The binder covers a largely helical face of kinesin light chain from Agaricus bisporus var. burnettii. This surface has a mostly nonpolar centre, glutamates on its flanks and a loop near the C-terminus at one edge. Structures are models, and every gain, loss or retention of binding is computed, not measured.

Target: MTSPAEGPPLRLLALDGGGIRGLSELLVLKEVMHQLMGVLSGLALVYSEQGQWKEAEALQMMVMEKRKRLLGDDHPHTLTSMGNLALTYWNLGQREEAEELEVMMEKRQQLSDDDYDC

Starting minibinder, 83 residues: DTIEVEVELSTNASRKEIKAAAKEVAKKLGLSEFFIKILARQMAIGGDMTQSFMVDGKTVTVTSKASVDDDGKPSTVITLKAQ

A model of the two together, with the target as the first chain:
């Protein structure tokens, strides 16, 4: 009884016993993690609606970092996470941090051209 | 007190066109200038997506859907709700 807390996930992992199951299980685990990041983003929105910006920031940073690793820096969900974090920094009065993320997103999407400032 | 704006963009819309559209939407929703850049990037992503943001005390939900314009060319219809 070394890992009873992982019964249902262990059932997915028990599919690891087969050869081709290893790849299929990695794909399922990536999808589960993707769905979990969506749920955590929703929780961060609830924190934001309640004015709990520091709690929202913590979740949004974690989601953004995980999405970068799972989906890549340029993936739409990663960019959305960066946008949400930038808005949280803005609401916290941390304008420099918000603008740094905005610059990063601009470079990844190459949305700005010859536009110096408003 | 829910404000809803709908925008249709060609899939080939330029960066300037997207930013101009985002500027008009932010003005209609009463959102700060900082959000214009975030909104423009969200609108440029395209595809079928729904994402929500907390902006200036409002929950802004951005829904994009692939569509076809009146000329039969590919477009994206973006619905923005502020509440």

The binder's helix 2 lies across the target from P76 to Q109, strand 2 reaches target L45 to W53, and helix 1 meets the loop. Mutations always refer to the binder, and each mutant is built on and compared with the incumbent, the best design so far.

Owing to Q42Y and M54V, the complex is predicted to strengthen greatly. In helix 2, Q42 only grazes target T80, whereas Y42 rests against T80 and G83 and hydrogen bonds to N84, including its backbone. The ring plausibly fills the space that glycine leaves open. In strand 2, V54 keeps the methionine's contacts with target S48, E49 and W53. The contacts point to the tyrosine, although neither mutation is tested alone. Both enter the incumbent.

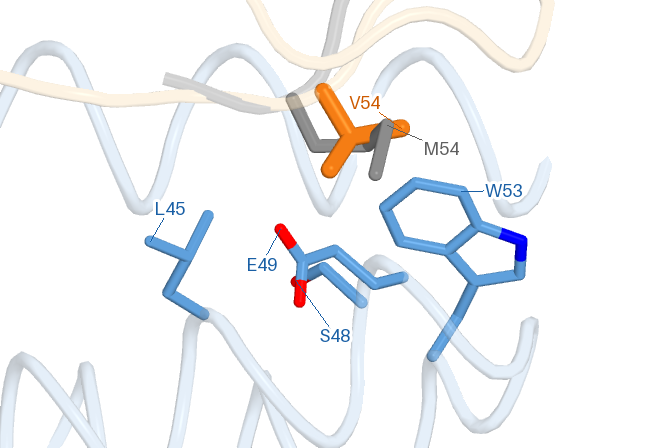
M54V beside target L45, S48, E49 and W53, with the old side chain gray, the new one orange and target residues blue. Each close-up shows one of several predicted models, with close polar atoms joined by dashes; the discussion ignores those that don't recur across predictions.

With K37E and F53Y on the binder, predicted binding is sharply down. The mutant cannot be placed reliably on the target and is dropped. In the incumbent, K37 of helix 2 lies against target E102, which could repel a glutamate. F53 of strand 2 touches target L87, where an added hydroxyl may fit poorly.

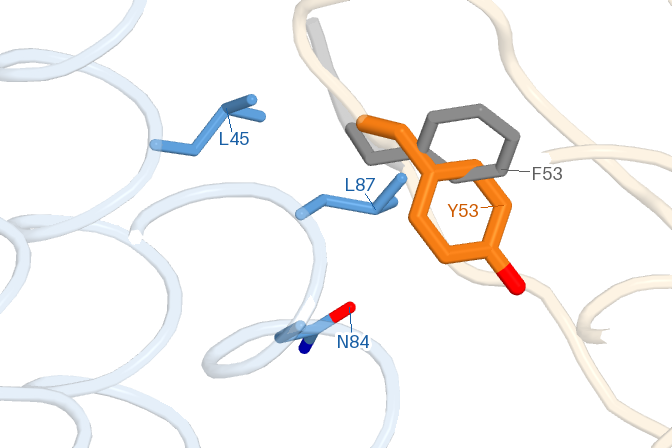
F53Y, overlaid on the incumbent's pose, near target L45, N84 and L87.

Predicted affinity for the K19R and I45P mutant falls steeply, and no dependable binding mode emerges. K19 in helix 1 has no persistent partner here, but I45 covers target P76 and L79. Proline lacks a backbone NH and may distort helix 2, making it the likelier cause. Neither mutation is kept.

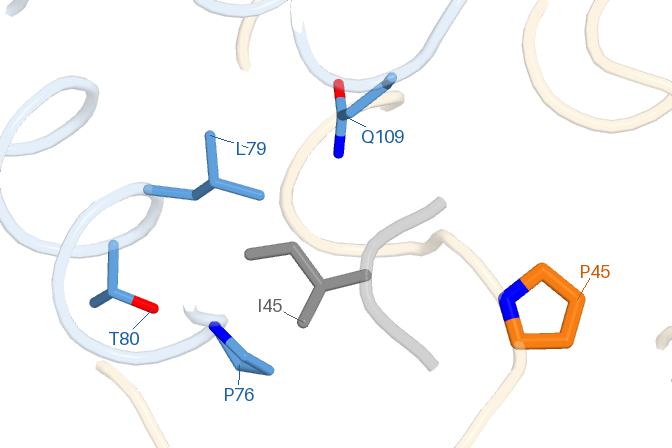
I45P, overlaid on the incumbent's pose, near target P76, L79, T80 and Q109.

K19T with E33D is flagged for a large predicted loss of affinity. The modelled arrangement is uncertain, and the pair is discarded. Neither original residue holds the target consistently, so contacts offer no explanation. Threonine and aspartate both form helices less readily than the residues they replace, which might unsettle helices 1 and 2.

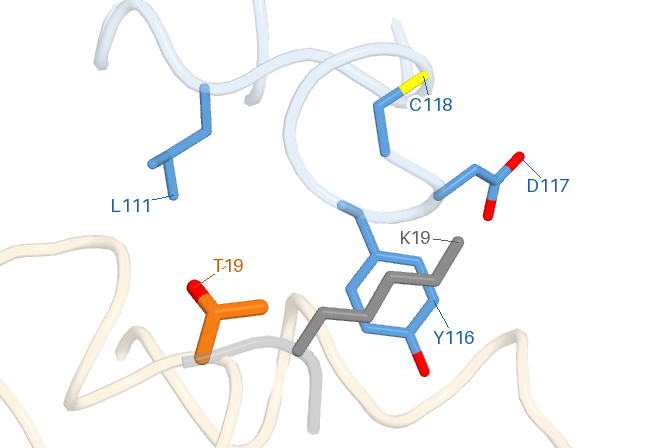
K19T with target L111, Y116, D117 and C118.

For K16Y, the upshot is that predicted binding holds steady. K16 in helix 1 makes no lasting contact, and the tyrosine merely brushes target Y116, apparently too lightly to matter. The incumbent stands.

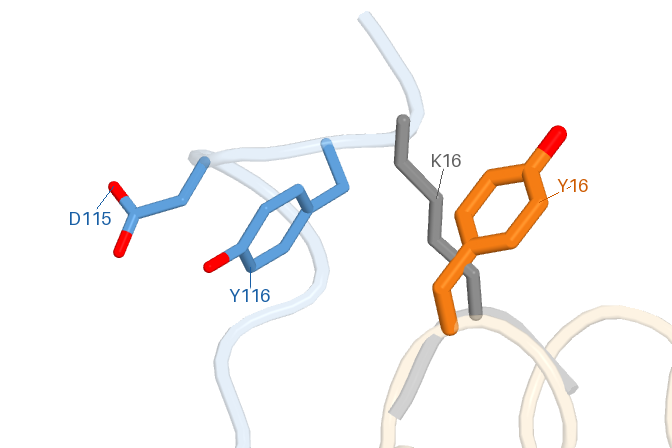
K16Y with target D115 and Y116.

Owing to R41V and T76R, the modelled complex strengthens. In helix 2, V41 gives up the arginine's salt bridge to target E102 and a backbone hydrogen bond to Q109, but retains M105, E106 and Q109 and adds L111. Binder K19 now meets target L111 and bonds to its backbone, while binder R15 bonds to the backbone of Q109. A smaller side chain may let the target loop settle closer. Position 76 in strand 4 stays off the interface, though an indirect contribution cannot be excluded. Both mutations are carried forward.

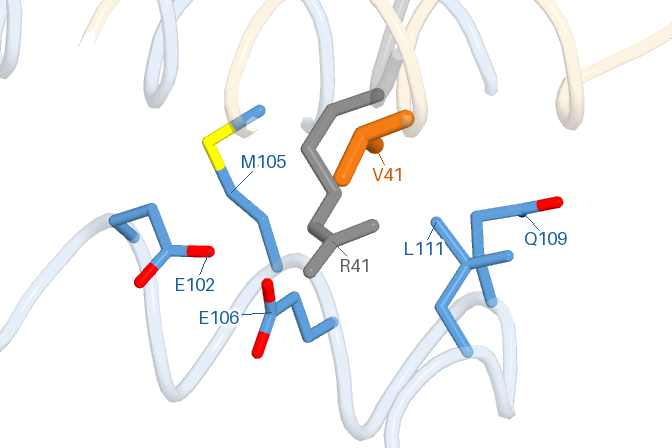
R41V with target E102, M105, E106, Q109 and L111.

K81T leaves predicted binding flat against the incumbent and is not adopted. Neither side chain engages the target from this strand 4 position. The hydrogen bond from binder R15 to the target Q109 backbone disappears, suggesting that it contributes little.

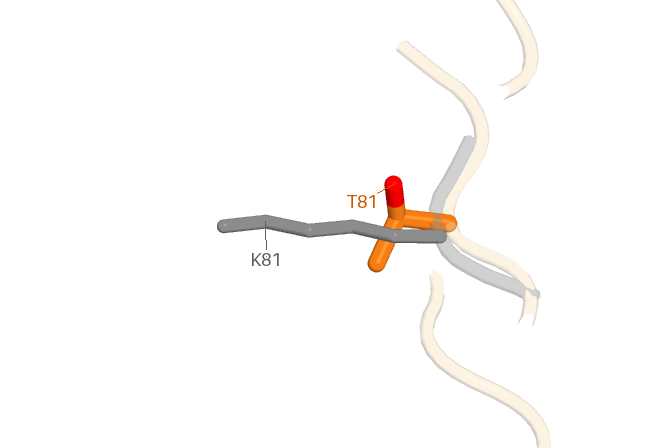
K81T, with no target residue near enough to draw.

Predicted affinity for the F35V mutant goes up. Phenylalanine and valine at this helix 2 position both make only glancing contact with target L87, so the contacts do not account for the gain. Removing bulk could help neighbouring side chains settle, but that is conjecture. F35V joins the incumbent.

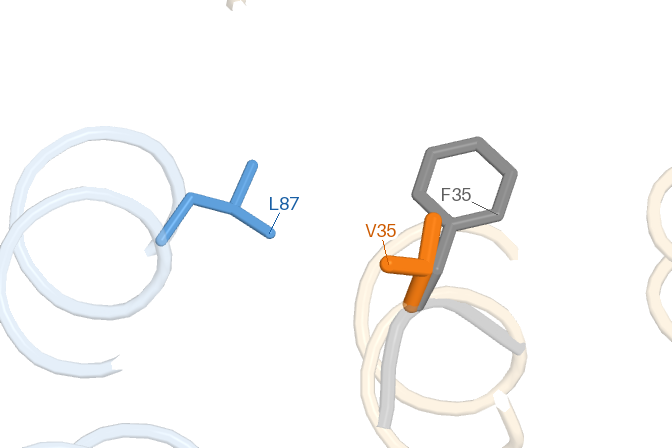
F35V with target L87.

K37I with D56N is flagged for a severe drop in predicted affinity. No credible complex is obtained, and the incumbent stays. Isoleucine removes the positive charge beside target E102, while D56, in a binder loop, only skims target N91. Both mutants that replace K37 fare badly, consistent with a need for lysine there, but each carries another mutation.

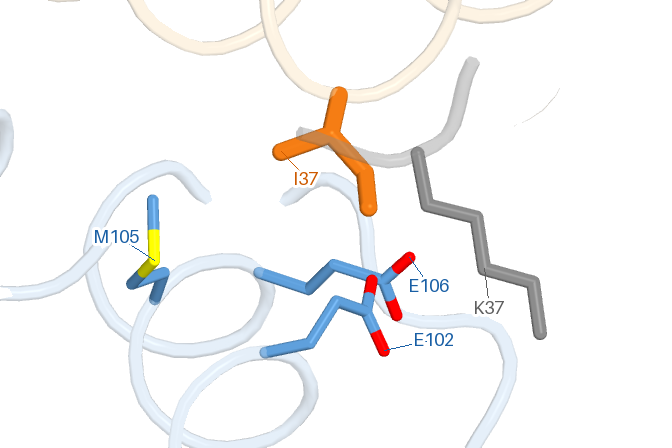
K37I, overlaid on the incumbent's pose, near target E102, M105 and E106.

The result for K19R with T59Y is essentially unchanged predicted binding. R19 preserves the lysine's contact and backbone hydrogen bond with target L111 but loses its salt bridge to D113. In strand 3, Y59 trades the threonine's hydrogen bond to target E49 for contact with L45 and E49, and binder A44 gains a backbone hydrogen bond to target Q109. These exchanges may cancel, and neither mutation is retained. The tolerance of R19 adds to the suspicion that proline caused the loss with K19R and I45P.

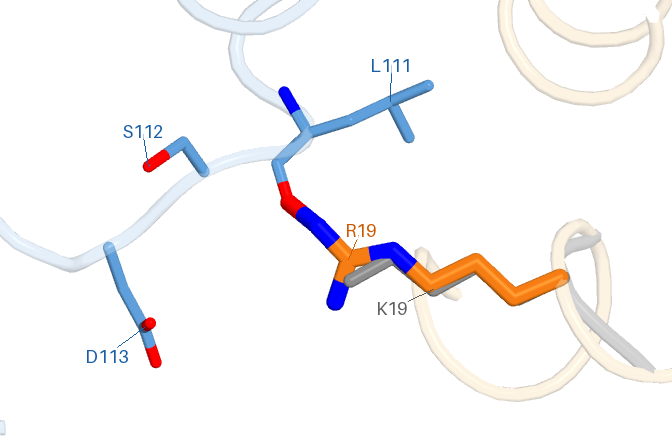
K19R with target L111, S112 and D113.

Owing to V41M, the complex is predicted to weaken. Methionine reaches target E102 and makes a backbone hydrogen bond to Q109, yet loses L111. Binder A44 also parts from target L111, and binder K19 no longer bonds to its backbone. The longer side chain seems to hold the loop away, much as arginine may have done. Valine remains.

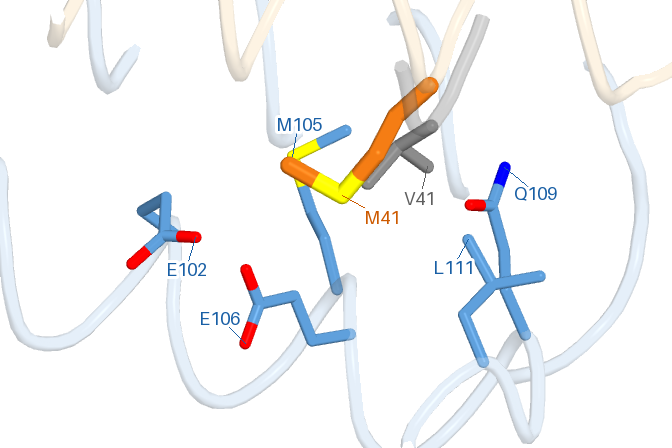
V41M with target E102, M105, E106, Q109 and L111.

With Y42M and F53Q, predicted binding is far below that of the incumbent. M42 still touches target T80 and G83, but loses M105 and the tyrosine's hydrogen bonds to T80 and N84. Q53 stays against target L87 and bonds to T88 and the N84 backbone. Elsewhere, binder I38 leaves target G83, and binder T59 loses its bond to target E49. The new polar contacts apparently cannot compensate for removing both rings, and the pair is dropped.

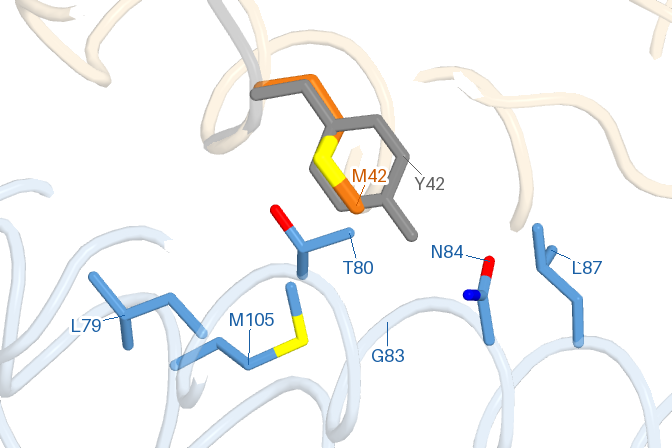
Y42M with target L79, T80, G83, N84, L87 and M105.

Predicted affinity for the D56E mutant stays about the same. The longer loop residue hydrogen bonds to target W90, where aspartate only approached N91. Binder V55 gains contact with target L87, but binder T59 loses its bond to target E49. The trade appears even, and the incumbent is unchanged.

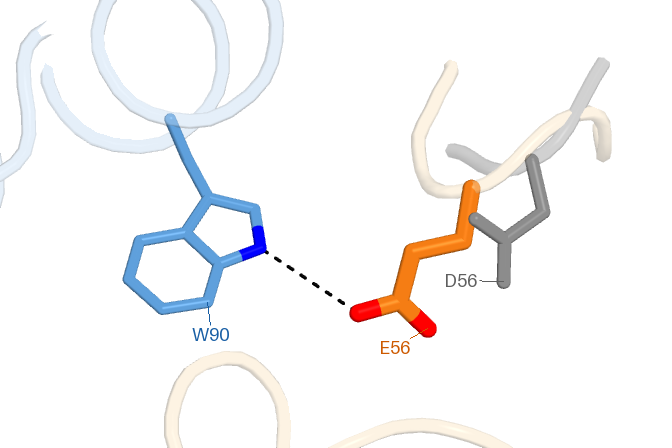
D56E with target W90.

R15Y with F34I is flagged for a major predicted loss, with no trustworthy placement of the binder. In the incumbent, R15 of helix 1 lies against target L111 and pairs with D113, a salt bridge that tyrosine cannot make. F34 of helix 2 spans target A86, L87, W90, A98, E99 and E102, a patch probably too broad for isoleucine. Either mutation could be responsible, and both are discarded.

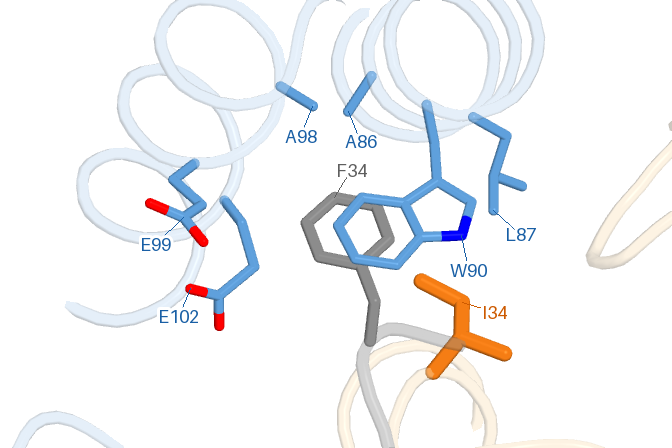
F34I, overlaid on the incumbent's pose, near target A86, L87, W90, A98, E99 and E102.

For V41W, predicted binding deteriorates greatly. Tryptophan keeps target M105, E106 and Q109 but not L111. Binder R15 and K19 also lose L111, including the lysine's hydrogen bond to its backbone. As with methionine, added bulk appears to separate the target loop from the binder, so valine is kept.

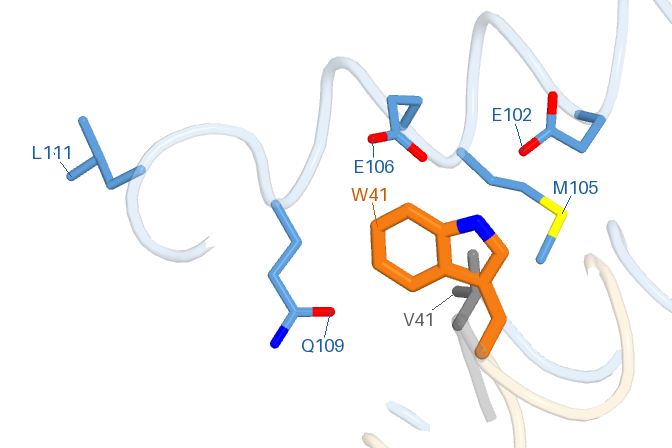
V41W with target E102, M105, E106, Q109 and L111.

Owing to I45P and F53Y, the modelled complex weakens markedly, and the binder shifts. P45 loses the isoleucine's hold on target P76 and L79, while Y53 touches target L45 as well as L87. Binder S32 and V35 now meet target W90, and binder K19 pairs with target E106, but R15 and K19 both release target L111. Disruption of helix 2 is a plausible cause, although F53Y also appears in another poor mutant. Neither is adopted.

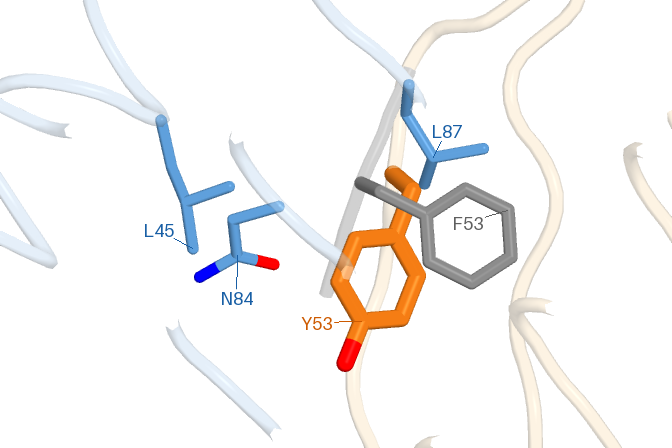
F53Y with target L45, N84 and L87.

With R15L and I45F, predicted binding is again sharply down, and the binder finds no convincing position. Leucine cannot reproduce the arginine's salt bridge to target D113, and phenylalanine may be too bulky for the isoleucine's place against target P76 and L79. Their effects cannot be separated, and the incumbent stands.

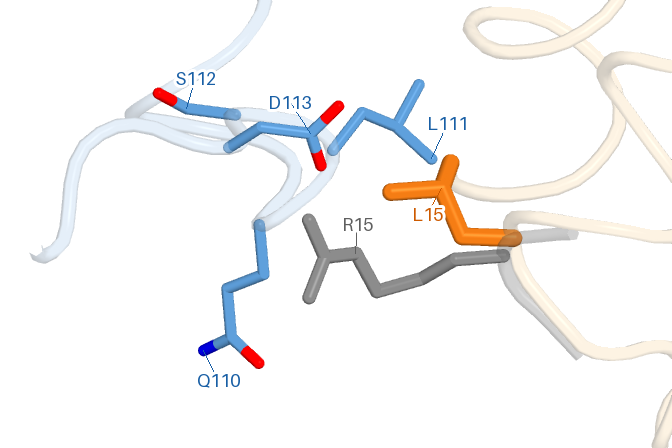
R15L, overlaid on the incumbent's pose, near target Q110, L111, S112 and D113.

The best design carries F35V, R41V, Q42Y, M54V and T76R. Its predicted binding is far better than that of the starting design, and its interface is modelled with confidence.

Final sequence: DTIEVEVELSTNASRKEIKAAAKEVAKKLGLSEFVIKILAVYMAIGGDMTQSFVVDGKTVTVTSKASVDDDGKPSRVITLKAQ

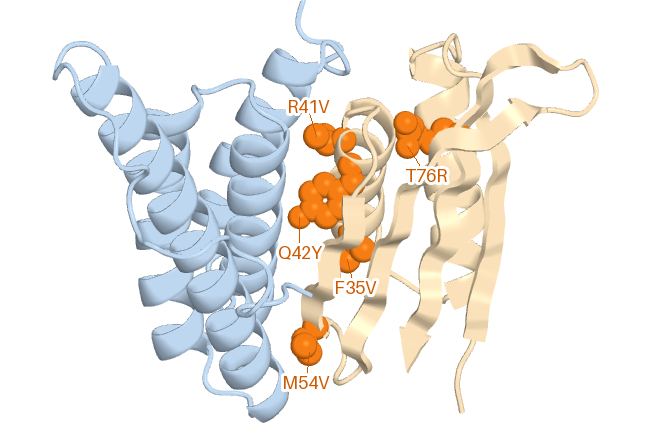
The final complex, with the target pale blue, the binder pale orange and side chains that differ from the start as orange spheres.

On this target, the predictions favor a binder whose helix 2 covers the central surface with F34 near target W90, I38 over G83 and L87, and I45 against P76 and L79. Binder Y42 adds a ring that also hydrogen bonds to target T80 and N84. In strand 2, F53 covers target L87, and valine suffices at position 54. Positive side chains suit the acidic edges, with binder K37 beside target E102 and binder R15 and K19 at target L111 and D113. Most of these preferences rest on contacts and paired mutations.

Single mutations give firmer support to valine at binder positions 35 and 41. At 41, its small size appears to leave room for target L111, so methionine and tryptophan are best avoided. The predictions also argue against proline at 45, losing the charge at 15 or 37, and giving up the central aromatic rings, while the peripheral changes K16Y, D56E and K81T offer no clear gain.